Reshaping a nanobody against a Neisseria adhesin

The starting design is a 116-residue nanobody that rests all three CDR loops against a short helix and its neighbouring loops on a Neisseria adhesin. Every structure and change in binding described here is computed, not measured.

Target sequence: MIAACATHIPASGFYADESYAKRSEGYDWVGIDIAQIDREHYRVTVNSRSDTNRPTCSGNFTARVVGRDTLQVDSEQGPFQLVFGKDSLTIDSEEDDRILYYFCRGGASLIGEYHKFR

Starting nanobody: QVQLVESGGGLVRTGGSLRLSCAASGSTDDILFYKWYRQAPGLQREWIATIRVKGGTYYASSVEGRFTGSRENEETVYLYLNNLEPEDTAVYYCEVFLLSSREEYWGQGTQVTVSS

Backbone model:
């Protein structure tokens, strides 16, 4: 039963912050779509509320697998990581998490935990 | 407001080296990063390096191992161009990005010409 814990990165999924569950009430939310491209690469898409002209956060990245539970995005602004748990992922950057504000408006950032919805 | 001035471009032979400088002046206290780009005639502008004020330096694969970016201080960065080839001929631009204001500023560029 050892191999069952070898990887925590599903082939596809949608993860979102706590506000997503209340999106019909007008709360701003951020969602992360992942889709595997090949054995070592994923498409990572940042979505947010789309009923305004100014999404809170946005982004479309190619990430690479760097561990059994970790994707790394090597953006032009510097690297950041998606670390997967059982039903969650966490976004942070070890060097300088200020880059995670670059992709967002209004003081928001990509930093934090996202829970699986599909 | 920020003004950027690039300098250090010139004419060199294949295999030569240059040091480019980018100096920022004005309201520079919230700089997140500097980027270097280049644009050859008839081509799209190409990102080549990012120097974060707090953090590392990152390179496009086309120049990794030959070009080195560094930061002297928060207002001055360099790009060392080594083992230059004719395809490195371009105008080299520096960009700075300020996080709080979300403003970006560009220099006017410095010409690098590599002769065979």
């Amino acid at each position: 039963m050892i191999a069952a814990c070898a990887t925590h990165i599903p082939a596809s999924g949608f993860y979102a912050d706590e506000s997503y569950a209340k999106r019909s009430e007008g709360y701003d939310w951020v969602g992360i779509d992942i889709a595997q491209i090949d054995r070592e690469h994923y498409r990572v898409t940042v979505n947010s509320r789309s009923d305004t002209n100014r999404p809170t956060c946005s982004g479309n990245f190619t990430a690479r697998v760097v561990g059994r539970d970790t994707l790394q995005v090597d953006s032009e602004q510097g690297p950041f990581q998606l670390v997967f748990g059982k039903d969650s992922l966490t976004i942070d950057s070890e060097e300088d998490d200020r880059i995670l504000y670059y992709f967002c408006r209004g003081g928001a950032s990509l930093i934090g935990e996202y829970h699986k919805f599909r | 407001q920020v003004q950027l001035v690039e300098s250090g471009g010139g004419l060199v032979r294949t295999g030569g080296s240059l040091r480019l400088s980018c100096a920022a002046s004005g309201s520079t206290d919230d700089i997140l990063f500097y980027k270097w780009y280049r644009q050859a005639p008839g081509l799209q502008r190409e990102w080549i390096a990012t120097i974060r004020v707090k953090g590392g330096t990152y390179y496009a694969s086309s120049v990794e191992g030959r070009f080195t970016g560094s930061r002297e201080n928060e207002e001055t960065v360099y790009l060392y161009l080594n083992n230059l080839e004719p395809e490195d001929t371009a105008v080299y631009y520096c960009e700075v990005f300020l996080l709080s204001s979300r403003e970006e500023y560009w220099g006017q560029g410095t010409q690098v010409t590599v002769s065979s």

Numbering is sequential along each chain, and residues are the binder's unless identified as the target's. Leu32, Phe33, Phe97 and Leu99 cover the target's helix at Arg98 and Tyr102. Lys35, Trp47, Thr50 and Tyr58 hold the target's stretch from Glu76 to Pro79. This design is the first baseline, and only a mutant predicted to bind better replaces it.

Leu99Thr shortens a CDR3 side chain that leans on the target's Arg98. If the binder takes it on, engagement will likely be severely impaired. No reliable bound arrangement emerges. Threonine is probably too short and polar to cover the arginine's hydrocarbon stem.

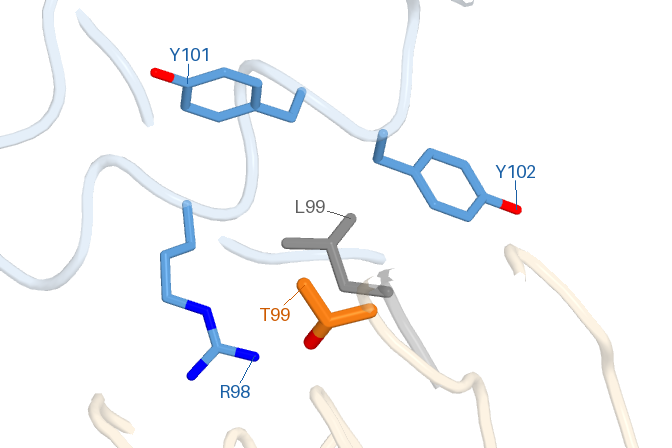
Leu99Thr overlaid on the baseline pose, with the old side chain gray, the new one orange and target Arg98, Tyr101 and Tyr102 blue. Each close-up shows one of several predicted models, with close polar atoms joined by dashes; the text follows the consensus of the predictions, so the two can differ.

The binder is altered by Phe33Arg/Arg52Asn/Gly55Val. On the target, Gln77 and Tyr102 meet the binder's Phe33, while Glu95 pairs with its Arg52 and grazes its Gly55. The predicted grip is greatly loosened, with no settled pose. Losing aromatic packing and a salt bridge together may be responsible.

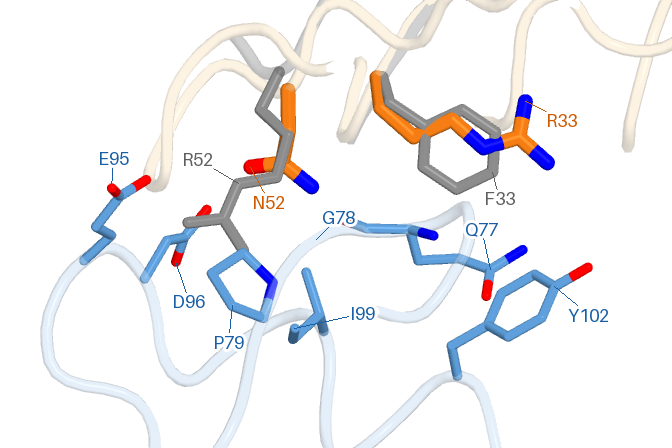
Arg52Asn and Phe33Arg overlaid on the baseline pose, near target Gln77, Glu95 and Tyr102.

Arg52Lys/Gly55Tyr/Phe97His changes the same CDR2 positions beside target Glu95, plus the ring resting on target Tyr102. Its predicted classification is strongly affinity-reducing. The binder cannot be placed reliably, so keeping a positive charge at position 52 appears insufficient in this combination.

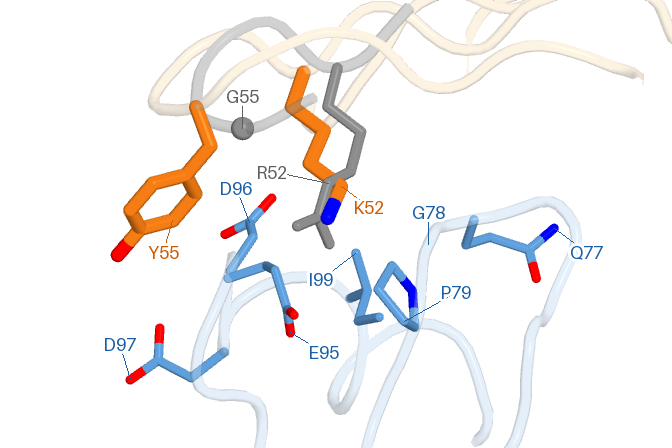
Arg52Lys and Gly55Tyr near target Glu95, Asp96 and Ile99.

Consider Thr50Met/Leu99Val/Arg102Tyr. Thr50 hydrogen-bonds to the target backbone at Glu76, Arg102 does so at Tyr102 and Cys104, and Leu99 covers target Arg98. This mutant sharply worsens modelled binding and leaves the pose uncertain, perhaps because those backbone bonds are disrupted.

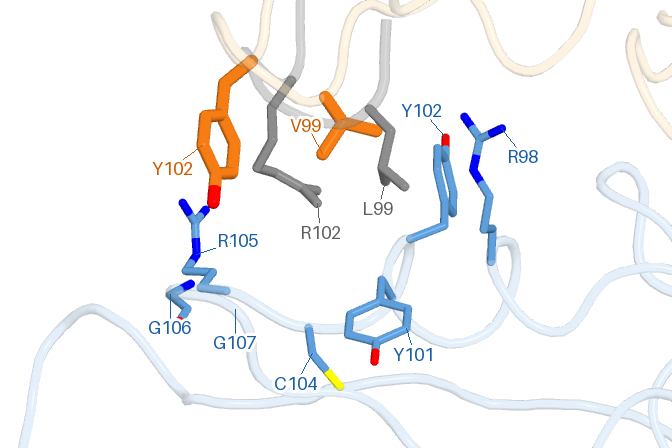
Arg102Tyr and Leu99Val overlaid on the baseline pose, near target Arg98, Tyr102 and Cys104.

Leu32Met/Tyr58Trp/Leu99Ile replaces the leucines on target Arg98 and the tyrosine touching target Gly78, Pro79 and Glu95. With these substitutions, engagement will likely be much weaker. No dependable pose is found despite the conservative chemistry, suggesting that shape matters as well as hydrophobicity.

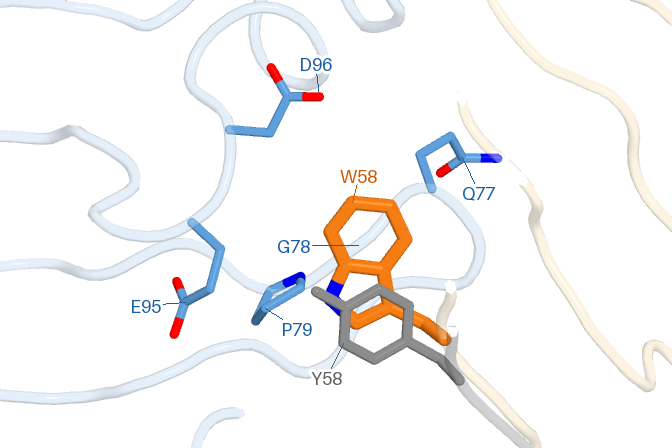
Tyr58Trp near target Gly78, Pro79 and Glu95.

Phe97Trp enlarges the CDR3 ring lying against target Tyr102. The predicted grip is thereby tightened, and this becomes the baseline. Trp97 reaches both Tyr101 and Tyr102 on the target, so the broader indole probably fits this aromatic patch better. Nearby, Arg102 trades its backbone bond to target Tyr102 for packing against target Tyr101, and Glu104 gains a hydrogen bond to target Tyr102.

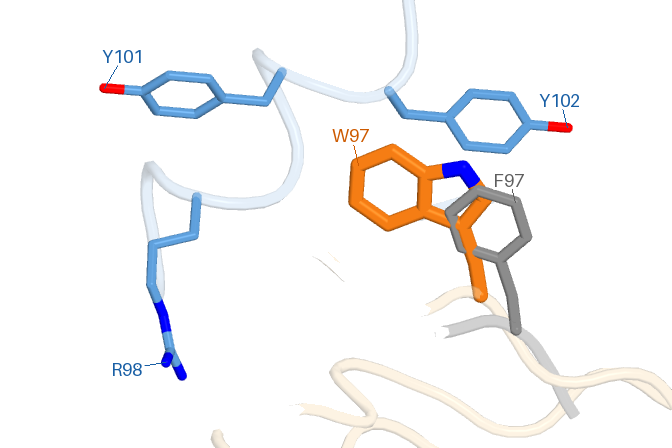
Phe97Trp near target Arg98, Tyr101 and Tyr102.

Arg52Asn/Thr57Pro/Glu95Met removes the arginine touching target Glu95, Asp96 and Ile99, and changes two binder residues with no lasting contact. The mutant is classed as affinity-enhancing in prediction, and all three substitutions join the baseline. Asn52 bonds to the backbone of target Gln77, which Lys35 and Tyr58 also engage in new ways, while Met95 grazes target Tyr102. A better hold on that loop may outweigh the lost salt bridge, though no single substitution can be credited.

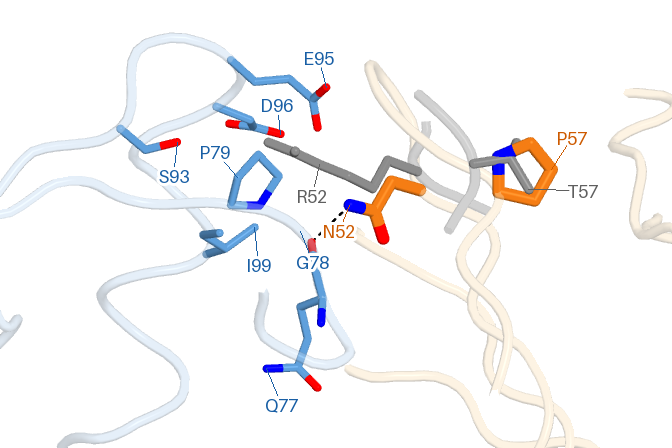
Arg52Asn and Thr57Pro near target Gln77, Pro79 and Glu95.

Consider Asn52Arg/Met95Glu/Trp97Phe, which reverts the residues meeting target Gln77, Tyr101 and Tyr102. Computed binding becomes far worse, with no trustworthy pose. Only Pro57 distinguishes this mutant from the start, so proline alone seems unable to sustain the gains.

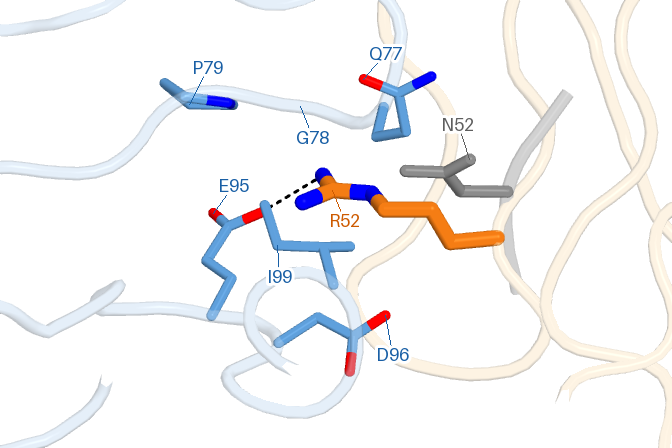
Asn52Arg near target Gln77, Glu95 and Asp96.

Glu104Ser trims a CDR3 residue that only brushes target Tyr102. If the binder takes it on, engagement will likely be impaired. Serine makes no lasting contact, and Lys35 loses its hydrogen bond to target Gln77. The local contacts do not readily explain this.

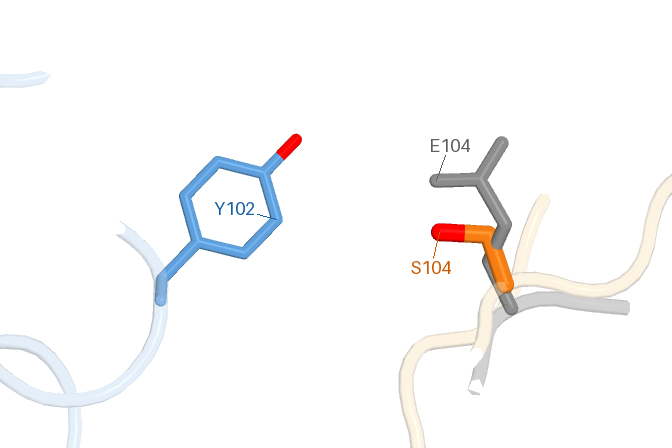
Glu104Ser near target Tyr102.

The binder is altered by Trp97Phe/Leu99Glu/Ser101Thr. Trp97 and Leu99 together cover target Arg98, Tyr101 and Tyr102, while Ser101 has no regular partner. The modelled grip is greatly loosened. Phe97 reaches only target Tyr102, and neither Glu99 nor Thr101 holds a contact. Target Arg98 apparently suits nonpolar packing from position 99 better than an opposite charge.

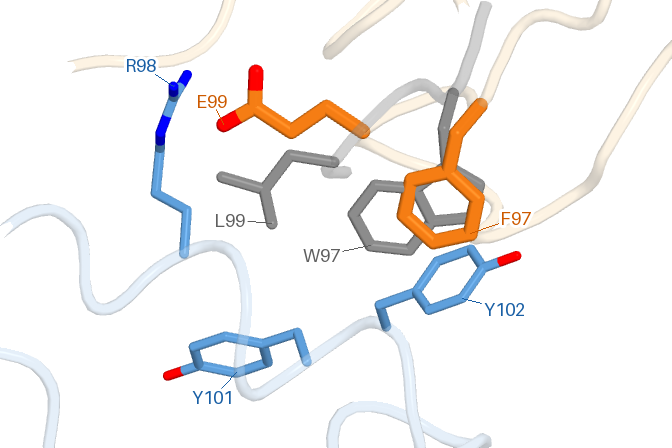
Trp97Phe and Leu99Glu near target Arg98, Tyr101 and Tyr102.

Leu32Thr/Thr50Ser/Asn52Leu changes residues touching the target's Arg98 and its backbone at Glu76 and Gln77. The prediction is strongly affinity-reducing. Thr32 and Ser50 keep the old contacts, but Leu52 swaps a hydrogen bond for packing against target Gly78. Lys35 and Tyr58 also lose interactions with target Gln77, a plausible source of the damage.

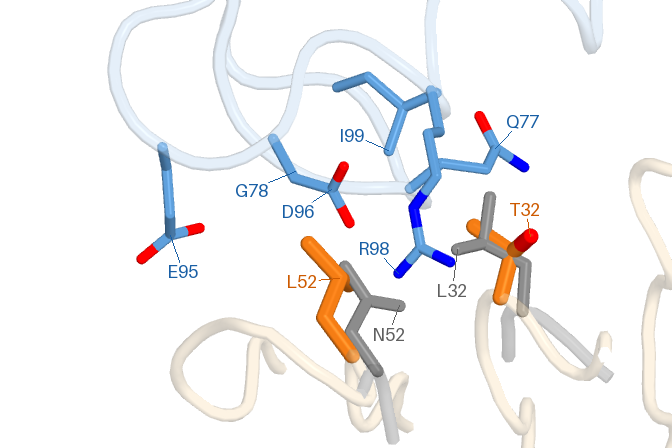
Asn52Leu and Leu32Thr near target Gln77, Gly78 and Arg98.

Consider Lys54His/Leu99Trp/Arg102Thr. Lys54 rests on target Asp96, Leu99 on target Arg98 and Tyr101, and Arg102 reaches target Tyr101, Gly107 and Ala108. Expected binding falls steeply. His54 gains a hydrogen bond to target Arg98, but Trp99 loses target Tyr101 and Thr102 scarcely reaches it. The lost CDR3 packing probably outweighs the new bond.

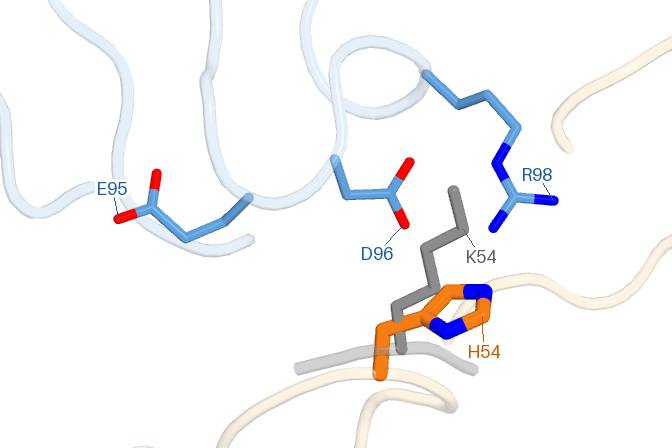
Lys54His near target Glu95, Asp96 and Arg98.

Phe33Gln/Gly56Ala/Tyr58Phe replaces the ring against target Gln77 and Tyr102, enlarges a glycine beside target Glu95, and removes the tyrosine hydroxyl available to bond with that glutamate. Engagement will likely be badly impaired. No clear pose remains, and the three effects cannot be separated.

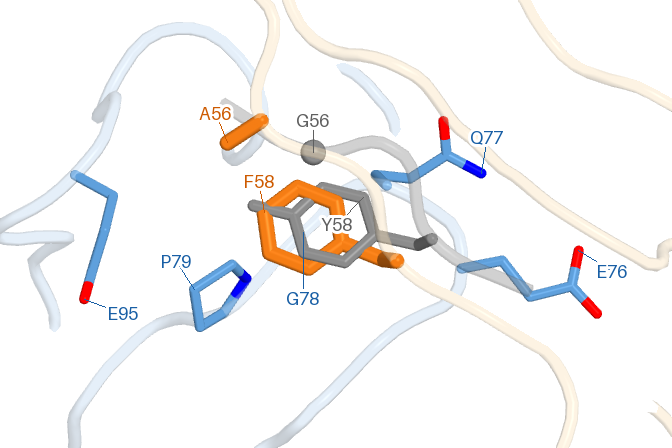
Tyr58Phe and Gly56Ala near target Gln77, Pro79 and Glu95.

Tyr58Lys alters the residue that lies along target Gln77, Gly78 and Pro79 and bonds to target Glu95. The predicted grip is drastically loosened, leaving no credible pose. A flexible lysine presumably cannot replace a flat ring against this surface, even with an acid nearby.

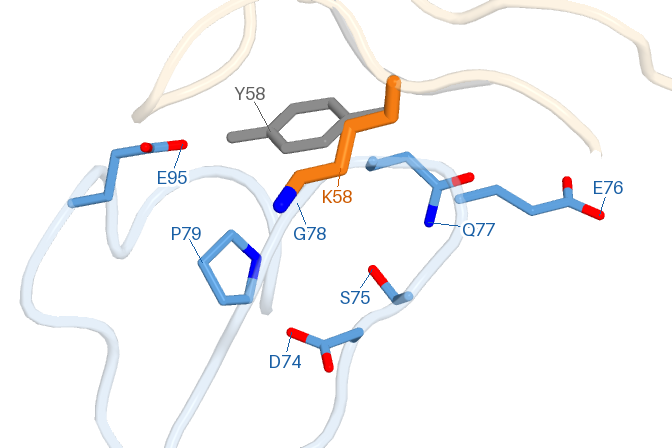
Tyr58Lys overlaid on the baseline pose, near target Gly78, Pro79 and Glu95.

Lys54Ile removes a positive charge that rests against target Asp96 but also lies near target Arg98. Its computed classification is affinity-reducing. Isoleucine only skims this area, and Tyr58 loses contacts with target Gln77 and Glu95. Lysine's fit beside the acid seems worth any repulsion from the arginine.

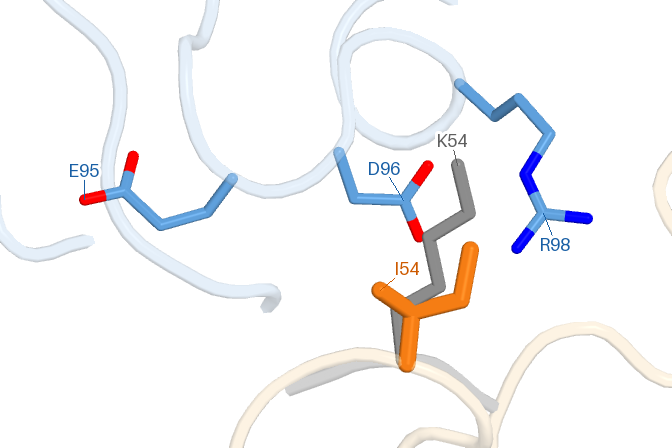
Lys54Ile near target Glu95, Asp96 and Arg98.

Consider Trp97Met, which puts a flexible chain where the indole covers target Tyr101 and Tyr102. Predicted binding is far worse, and the placement becomes unreliable. Since phenylalanine also trails tryptophan, this position appears to need a broad aromatic face.

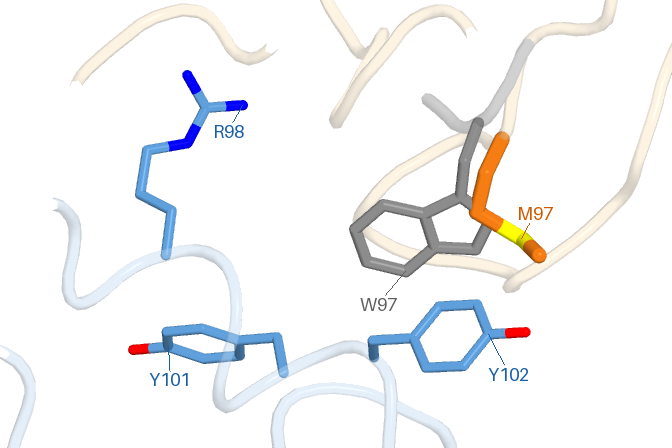
Trp97Met near target Arg98, Tyr101 and Tyr102.

Asn52Gly/Arg102Met/Glu104Ser replaces the asparagine bonded to target Gln77, the arginine touching target Tyr101, Gly107 and Ala108, and the glutamate brushing target Tyr102. With these, engagement will likely be enhanced, and all three enter the baseline. Gly52 and Ser104 make no lasting contacts, while Met102 lies against target Tyr101, Cys104, Arg105 and Gly107. A neutral chain may suit the surroundings of that target arginine, though its effect is not isolated. Glu104Ser, unfavorable alone, is at least tolerated here.

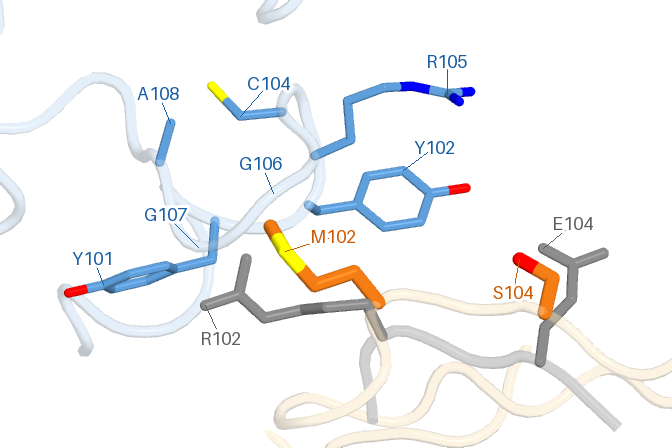
Arg102Met and Glu104Ser near target Tyr101, Cys104, Arg105 and Gly107.

The binder's CDR1 is altered by Leu32Tyr/Phe33His/Lys35Gly. Leu32 touches target Arg98, Phe33 meets target Gln77 and Tyr102, and Lys35 forms a salt bridge with target Glu76. The modelled grip is greatly loosened, with no convincing pose. Losing the salt bridge while disturbing nearby packing is a likely cause.

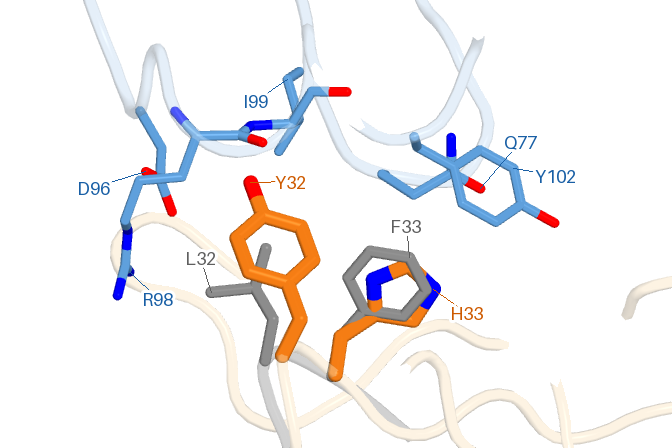
Phe33His and Leu32Tyr overlaid on the baseline pose, near target Gln77, Arg98 and Tyr102.

Lys54Glu reverses the charge of a residue that packs and makes a backbone hydrogen bond with target Asp96, close to target Arg98. It is predicted to be strongly affinity-reducing, and no reliable complex emerges. Repulsion from target Glu95 and Asp96 may exceed any attraction to the arginine.

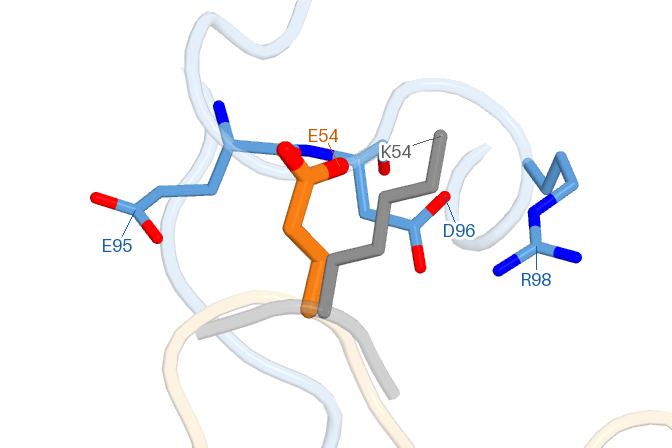
Lys54Glu overlaid on the baseline pose, near target Glu95, Asp96 and Arg98.

The best design carries Arg52Gly/Thr57Pro/Glu95Met/Phe97Trp/Arg102Met/Glu104Ser. It is predicted to bind far better than the start, with a confidently modelled interface.

Final nanobody: QVQLVESGGGLVRTGGSLRLSCAASGSTDDILFYKWYRQAPGLQREWIATIGVKGGPYYASSVEGRFTGSRENEETVYLYLNNLEPEDTAVYYCMVWLLSSMESYWGQGTQVTVSS

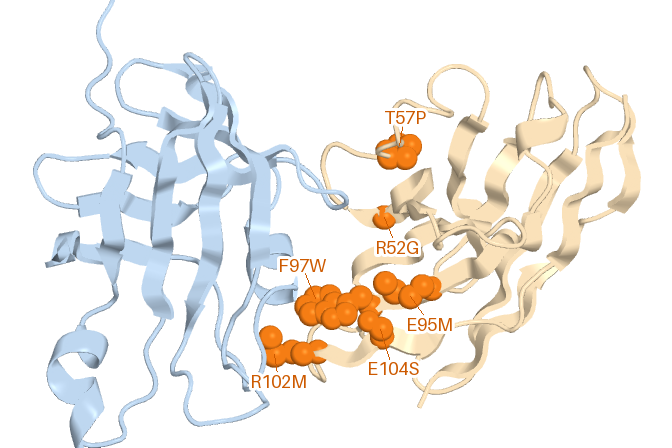
The final complex, with the target pale blue, the binder pale orange and side chains that differ from the start as orange spheres.

The predictions favor a binder that covers the target's Arg98, Tyr101 and Tyr102 with well-fitted nonpolar side chains. Tryptophan at 97 and leucine at 99 have the clearest support, with Leu32 and Phe33 completing the patch. Methionine at 102 extends it onto the adjoining target loop, and a small residue suits 52, although both findings come from combined substitutions.

Along the target's Glu76 to Pro79, the favored design keeps Lys35 for its salt bridge, Trp47 for packing, Thr50 for a backbone hydrogen bond and Tyr58 for its flat ring. Lysine is preferred at 54, beside target Asp96. The predictions argue against shrinking the ring at 97, making 99 polar, putting lysine at 58 or an acid at 54, and choosing a charge to match one target residue without checking its neighbours.